Our target was a bacterial carrier domain-containing protein, with this sequence: MTTNDWTRAQLVECVLESVRQLLAVGADFNPQSDLVAAGLDSLAVTQLMLAIEERTGIWVDESRLTPDNLRSAETLAACVYEQLADG

We began from this antibody Fv: VH: EVQLLESGGGLVQPGGSLRLSCAASGFSFRRFDMAWVRQAPGKGLEWVSRISEDGDSTHYADSVKGRFTISRDNSKNTLYLQMNSLRAEDTAVYYCAGGGLYFLSEDGLELLNLFLHWGQGTLVTVSS VL: DIQMTQSPSSLSASVGDRVTITCRASQSISSYLAWYQQKPGKAPKLLIYKASNLLTGVPSRFSGSGSGTEFSLTISGLQPDDFATYYCQQGYSSPWTFGQGTKVEIK

The site was mostly helical. It offered hydrophobic side chains such as L43, V45, M49 and L50, the small polar S42 and T46, and the acidic E53, E54 and E62, with D41, W59 and L65 in loops. Antibody residues carry a VH or VL label and are numbered sequentially along each chain; unlabelled residues are the target's. Nothing was assayed: every structure and every effect on binding came from a model. Each mutant was made from the best design so far, the template, and compared with it.

We start in CDR-H3 with VH L109I, where the leucine lay against V45 and L65. The predicted effect on binding was favorable, and this mutant became the template. The isoleucine kept L65 and traded V45 for E62, while VL Y49 gained a hydrogen bond to S42 and VL T56 reached L43. Branching nearer the backbone may have seated the loop better.

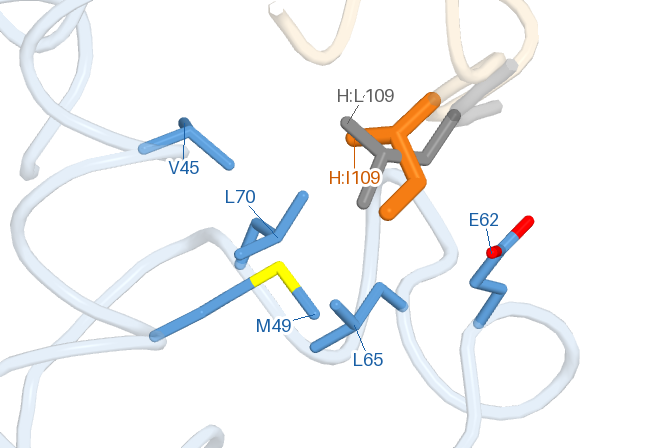
VH L109I is shown near target V45, E62 and L65, with the old side chain gray, the new one orange and target residues blue. Here and below, any dashes link polar atoms that lie close in one sampled model; some don't hold up in repeat predictions, and the text doesn't count them.

Next came VH R31K/I109L. The CDR-H1 arginine formed a salt bridge with E53 and leaned on W59, while the isoleucine touched E62 and L65. Swapped into the template, the pair severely impaired predicted binding. The lysine kept W59 but lost the salt bridge, and the leucine returned to its earlier contacts. Lysine may not reproduce arginine's reach, but the mutant also undid the previous gain, so the blame could be shared.

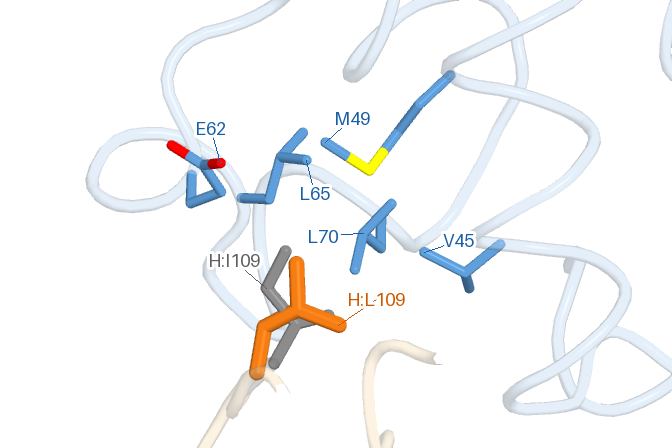
VH I109L is shown with target V45, M49, E62 and L65.

VH L101Q changed a CDR-H3 leucine that rested against S42 and L43. By the model's reckoning, this variant was a far weaker binder than the template. It could not be placed reliably on the target, so I can only infer that a polar amide was a poor neighbor for L43.

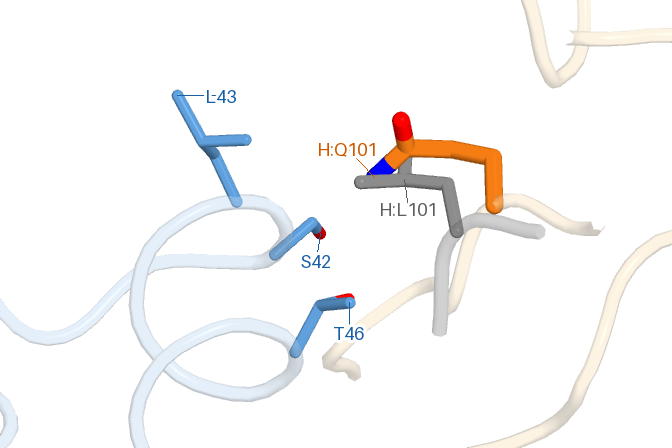
VH L101Q is shown with target S42, L43 and T46.

In CDR-H1, VH S28K replaced a serine that hydrogen-bonded to E53. Owing to this substitution, the modelled complex weakened sharply. The lysine lay against L50 without forming a salt bridge to the nearby glutamates; VH I109 gained M49, and VL T56 lost L43. An unpaired charge beside a leucine may have been costly.

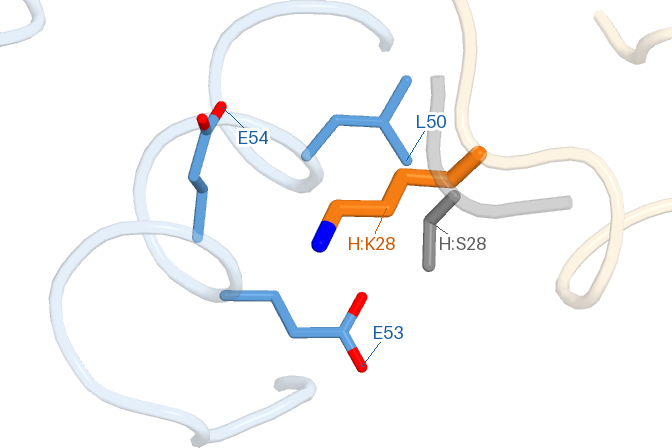
VH S28K is shown with target L50, E53 and E54.

On the light chain, VL L55W altered a CDR-L2 leucine in contact with L43. The computed effect on binding was strongly detrimental. Tryptophan still touched L43, but VH L101 lost S42 and L43, and the backbone of VH Y102 lost its hydrogen bond to S42. The bulky ring probably crowded CDR-H3 away.

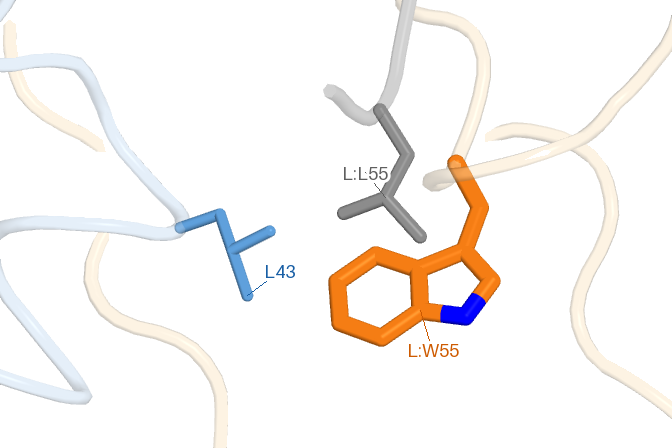
VL L55W is shown with target L43.

VH Y102T/VL L55M combined that leucine beside L43 with a central CDR-H3 position. The tyrosine touched T46, M49, W59 and E62, hydrogen-bonded to E62, and used its backbone to bond to S42 and T46. Introduced together, the substitutions greatly impaired predicted binding, and no dependable pose emerged. Losing the ring was a plausible cause, though this mutant could not separate the two changes.

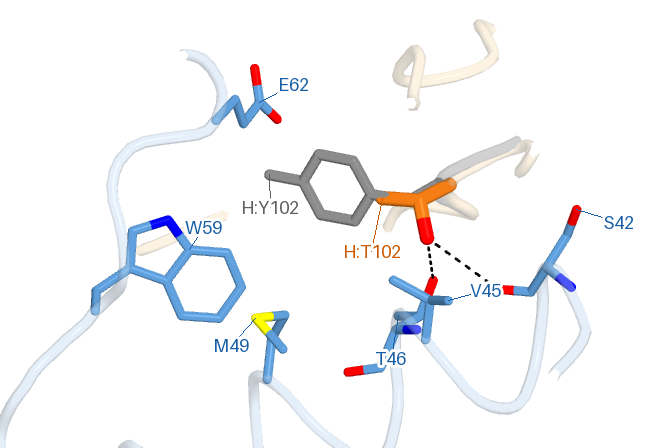
VH Y102T is shown with target T46, M49, W59 and E62.

VH F27Y/Y102F added a hydroxyl to a CDR-H1 phenylalanine that only grazed L50, and removed the one that bonded to E62. The model judged this variant a stronger binder, and it became the template with both substitutions. VH F102 kept the tyrosine's packing and backbone bonds, so the side-chain bond to E62 appeared dispensable. VH Y27 made no persistent target contact, and the contacts did not reveal which substitution helped.

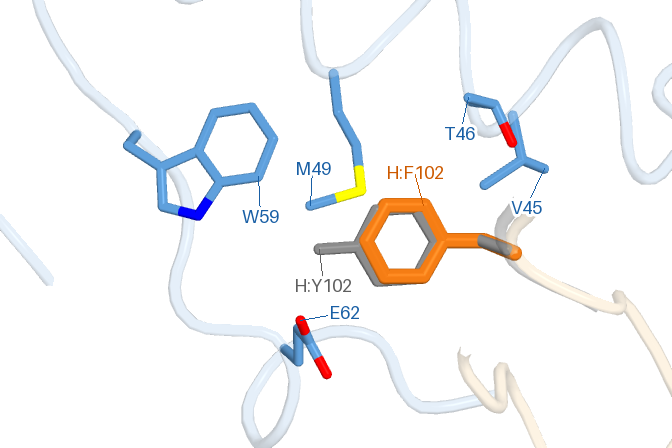
VH Y102F is shown with target T46, M49, W59 and E62.

VL Y49Q changed a framework tyrosine that both lay against S42 and hydrogen-bonded to it. With this substitution, the predicted complex became much weaker. Glutamine preserved the hydrogen bond but not the packing, while VH R31 fitted less closely against E53 and VL T56 lost L43. The ring's surface seemed to supply something a polar group alone could not.

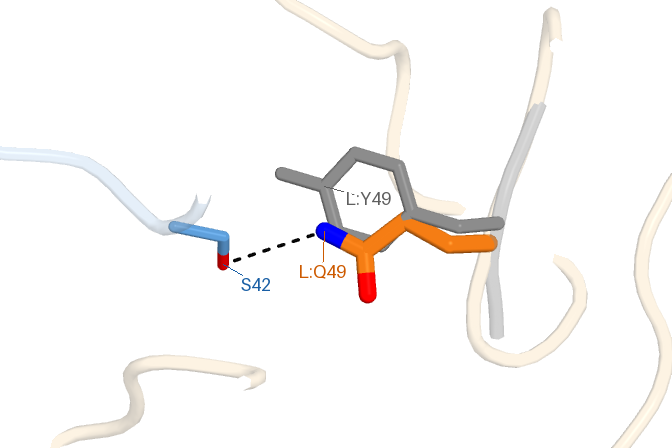
VL Y49Q is shown with target S42.

VH I109P returned to the isoleucine beside E62 and L65. Its modelled effect on binding was highly detrimental, and the antibody found no convincing placement. Proline restricts the backbone and lacks an amide hydrogen, so it may have distorted CDR-H3.

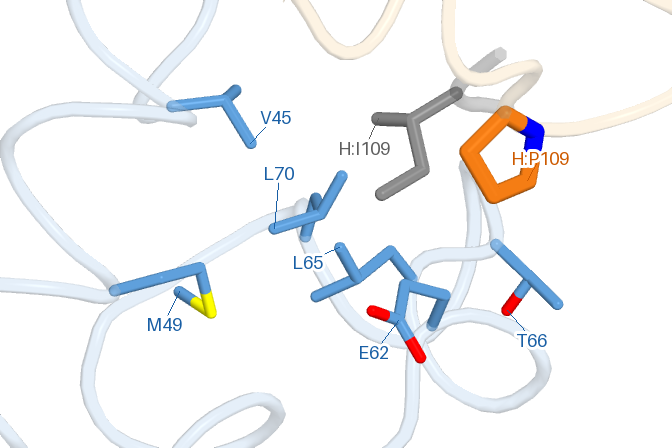
VH I109P is shown with target V45, E62 and L65.

VH F102E put an acid in place of the ring that touched T46, M49, W59 and E62. In the template, this change badly impaired predicted binding. Glutamate still reached M49 and E62, but lost W59 and the backbone bond to S42. VH I109 gained M49, and VL T56 lost L43. Placing a negative charge close to E62 probably compounded the loss of aromatic packing.

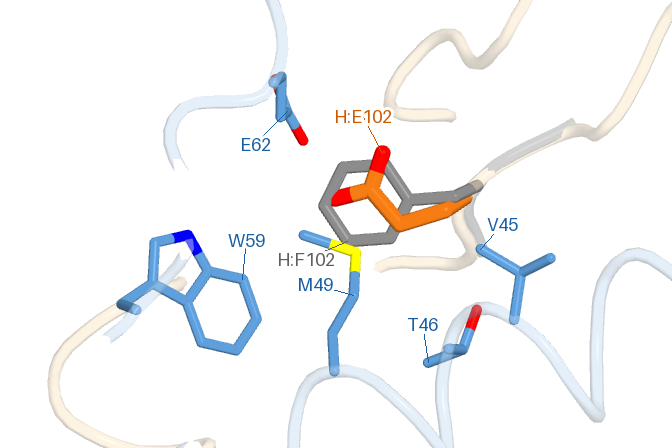
VH F102E is shown with target M49, W59 and E62.

VH F102T exchanged the same ring for a small, uncharged side chain, this time leaving VL L55 alone. By the model's estimate, the variant bound far more weakly than the template, and its pose was uncertain. Threonine was therefore damaging by itself, presumably because it could not span the surface from T46 to W59.

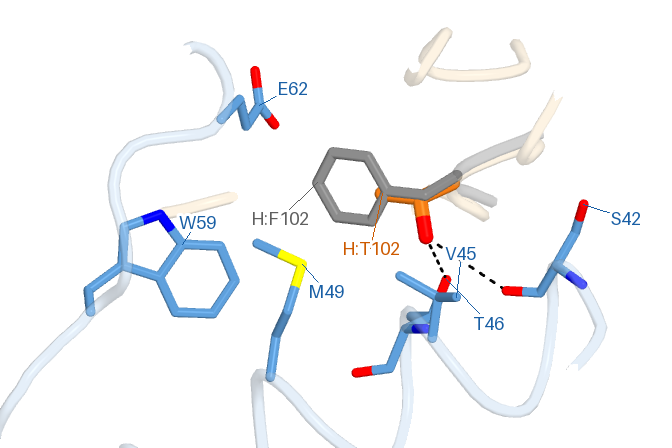
VH F102T is shown with target T46, M49, W59 and E62.

VH F102G removed that side chain altogether. Owing to this substitution, the computed complex weakened greatly. The position retained only its backbone bond to T46. VH I109 picked up V45 and L70, and VH L111 met E62, but VH L104 lost V45 and VH L116 lost L43. The loop seemed to resettle without making up for the missing ring.

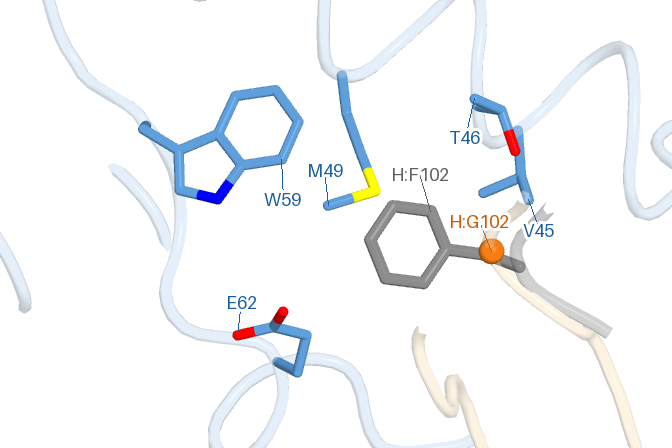
VH F102G is shown with target T46, M49, W59 and E62.

In VH S28N/E106L, the serine by now only brushed L50 and E53, and the CDR-H3 glutamate scarcely reached P67. The predicted effect on binding was detrimental. Asparagine contacted L50 and hydrogen-bonded to E53, while the leucine stayed at the fringe of P67. Those contacts did not explain the decline, and neither substitution was tested alone.

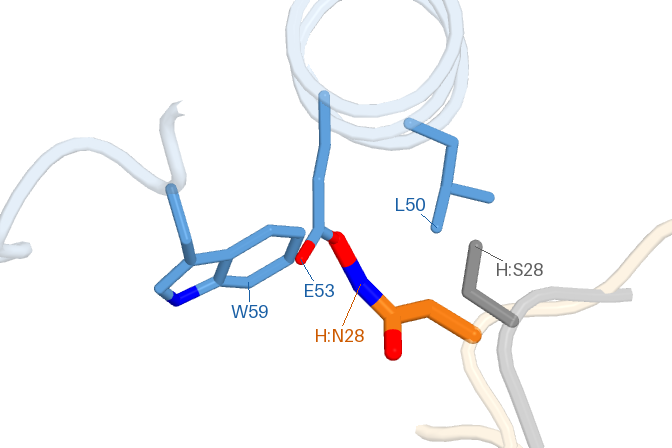
VH S28N is shown with target L50, E53 and W59.

VH R31L/L116V replaced the arginine that paired with E53 and lay against W59, and shortened a CDR-H3 leucine touching L43. Swapped into the template, the pair drastically impaired predicted binding and left no trustworthy pose. Leucine cannot form a salt bridge, and valine might have fallen short of L43; either could have contributed.

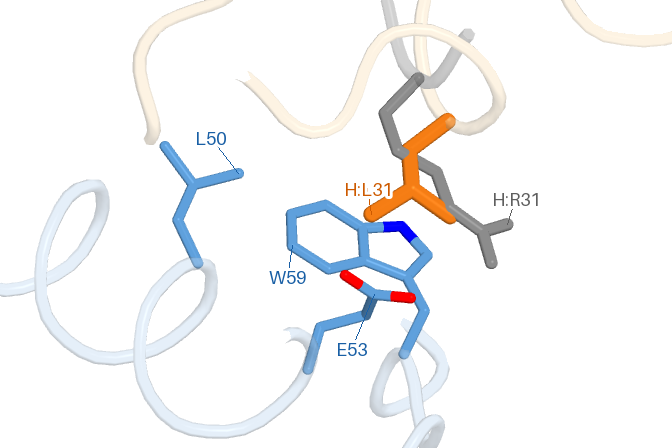
VH R31L is shown with target L50, E53 and W59.

VH S28F placed a ring where the serine lightly touched L50 and E53. By the model's reckoning, this variant was a stronger binder, and it became the template. Phenylalanine settled against L50 with no hydrogen bond to E53. Lysine and asparagine had also reached L50, so the benefit probably came from covering it with a broad, nonpolar surface.

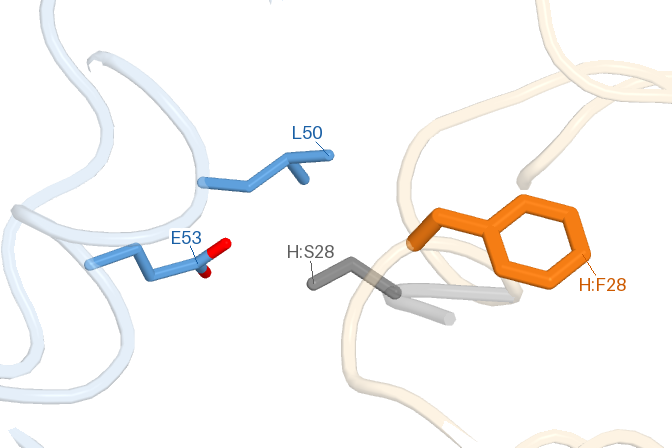
VH S28F is shown with target L50 and E53.

VH F102Q revisited the central ring, which in this template contacted T46, W59 and E62. With glutamine there, the modelled complex weakened severely. It held on to T46 but lost W59, E62 and the backbone bond to S42, although VH I109 gained V45 and L70. Even a fairly long, neutral side chain apparently could not stand in for an aromatic one.

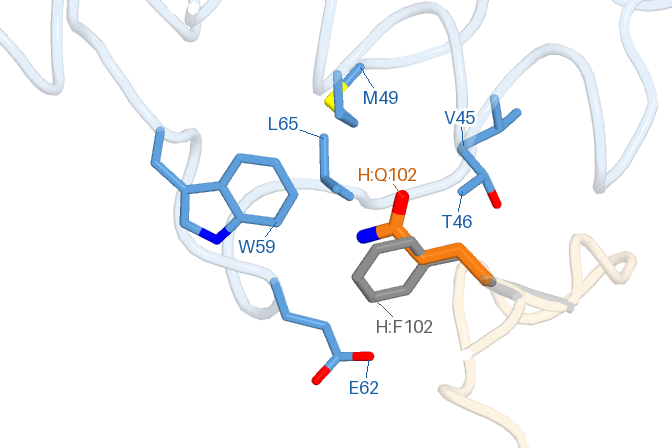
VH F102Q is shown with target T46, W59 and E62.

VH L111I changed a CDR-H3 leucine that just skimmed E62. The computed effect on binding was detrimental. The isoleucine pressed against E62 and bonded to it through its backbone, and VH I109 gained V45. Meanwhile, VH F102 gave up its packing against T46 for V45 and L65. Shifting that ring may have cost more than the new contacts returned.

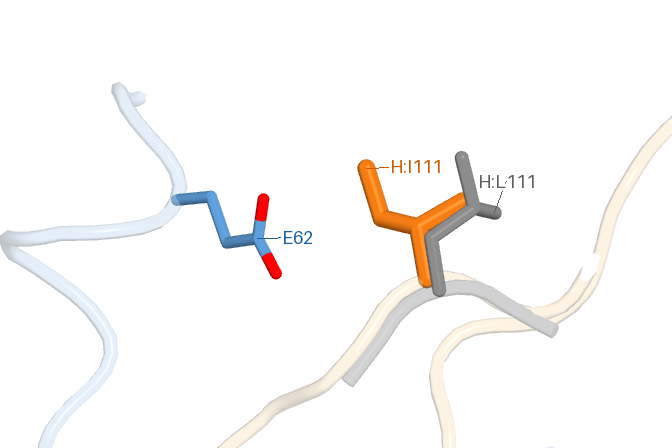
VH L111I is shown with target E62.

VH Y27F removed the hydroxyl from a tyrosine that now lay against E54. Put into the template, this reversion greatly impaired predicted binding. Phenylalanine made no lasting target contact, and VL T56 lost L43. The hydroxyl may have suited the acidic edge of the site or steadied CDR-H1, though no hydrogen bond to E54 was seen. Tyrosine mattered in this template, so it may also have contributed to the earlier paired gain.

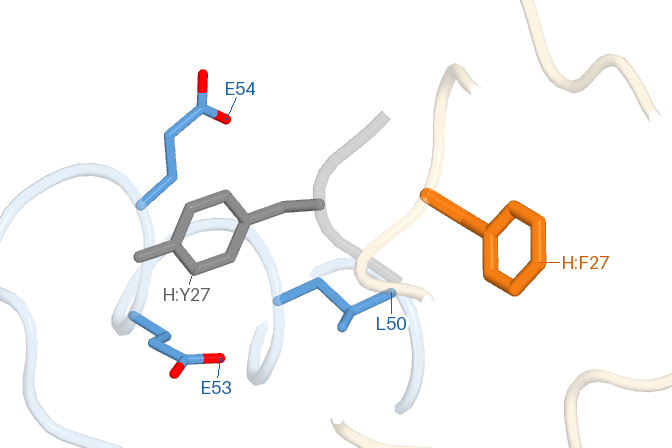
VH Y27F is shown with target L50, E53 and E54.

The best design overall carried VH F27Y/S28F/Y102F/L109I and an unchanged VL. It had a confidently modelled interface and was predicted to bind far better than the starting antibody.

Here is its sequence: VH: EVQLLESGGGLVQPGGSLRLSCAASGYFFRRFDMAWVRQAPGKGLEWVSRISEDGDSTHYADSVKGRFTISRDNSKNTLYLQMNSLRAEDTAVYYCAGGGLFFLSEDGIELLNLFLHWGQGTLVTVSS VL: DIQMTQSPSSLSASVGDRVTITCRASQSISSYLAWYQQKPGKAPKLLIYKASNLLTGVPSRFSGSGSGTEFSLTISGLQPDDFATYYCQQGYSSPWTFGQGTKVEIK

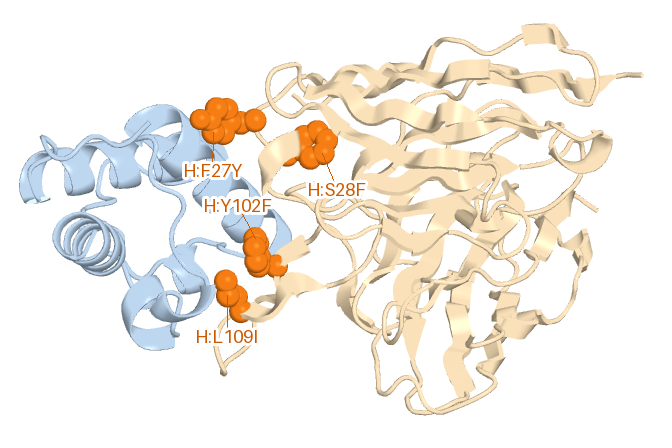
The whole final complex is shown with the target pale blue, the antibody pale orange and the side chains that differ from the start as orange spheres.

So what did this target want? At the center, the predictions favored an aromatic ring at VH 102, lying across T46, W59 and E62, with backbone bonds to S42 and T46. Beside it, they favored isoleucine at VH 109 against E62 and L65. Around S42 and L43, they favored leucines at VH 101 and VL 55 and the ring of VL Y49. VH L104 and VL T56 also engaged this end of the site, but were never varied.

Along the helix bearing L50, the preferred residues were phenylalanine at VH 28 over L50 and tyrosine at VH 27 beside E54. Arginine at VH 31, paired with E53, also looked worth keeping, although it was only ever replaced alongside another substitution.

The predictions argued against small, polar or acidic replacements for the ring at VH 102, glutamine at VH 101 or VL 49, lysine at VH 28, tryptophan at VL 55, proline at VH 109 and isoleucine at VH 111. An added hydrogen bond was no guarantee of improvement. What the model favored most consistently was well-fitted hydrophobic and aromatic packing that left the neighboring contacts in place.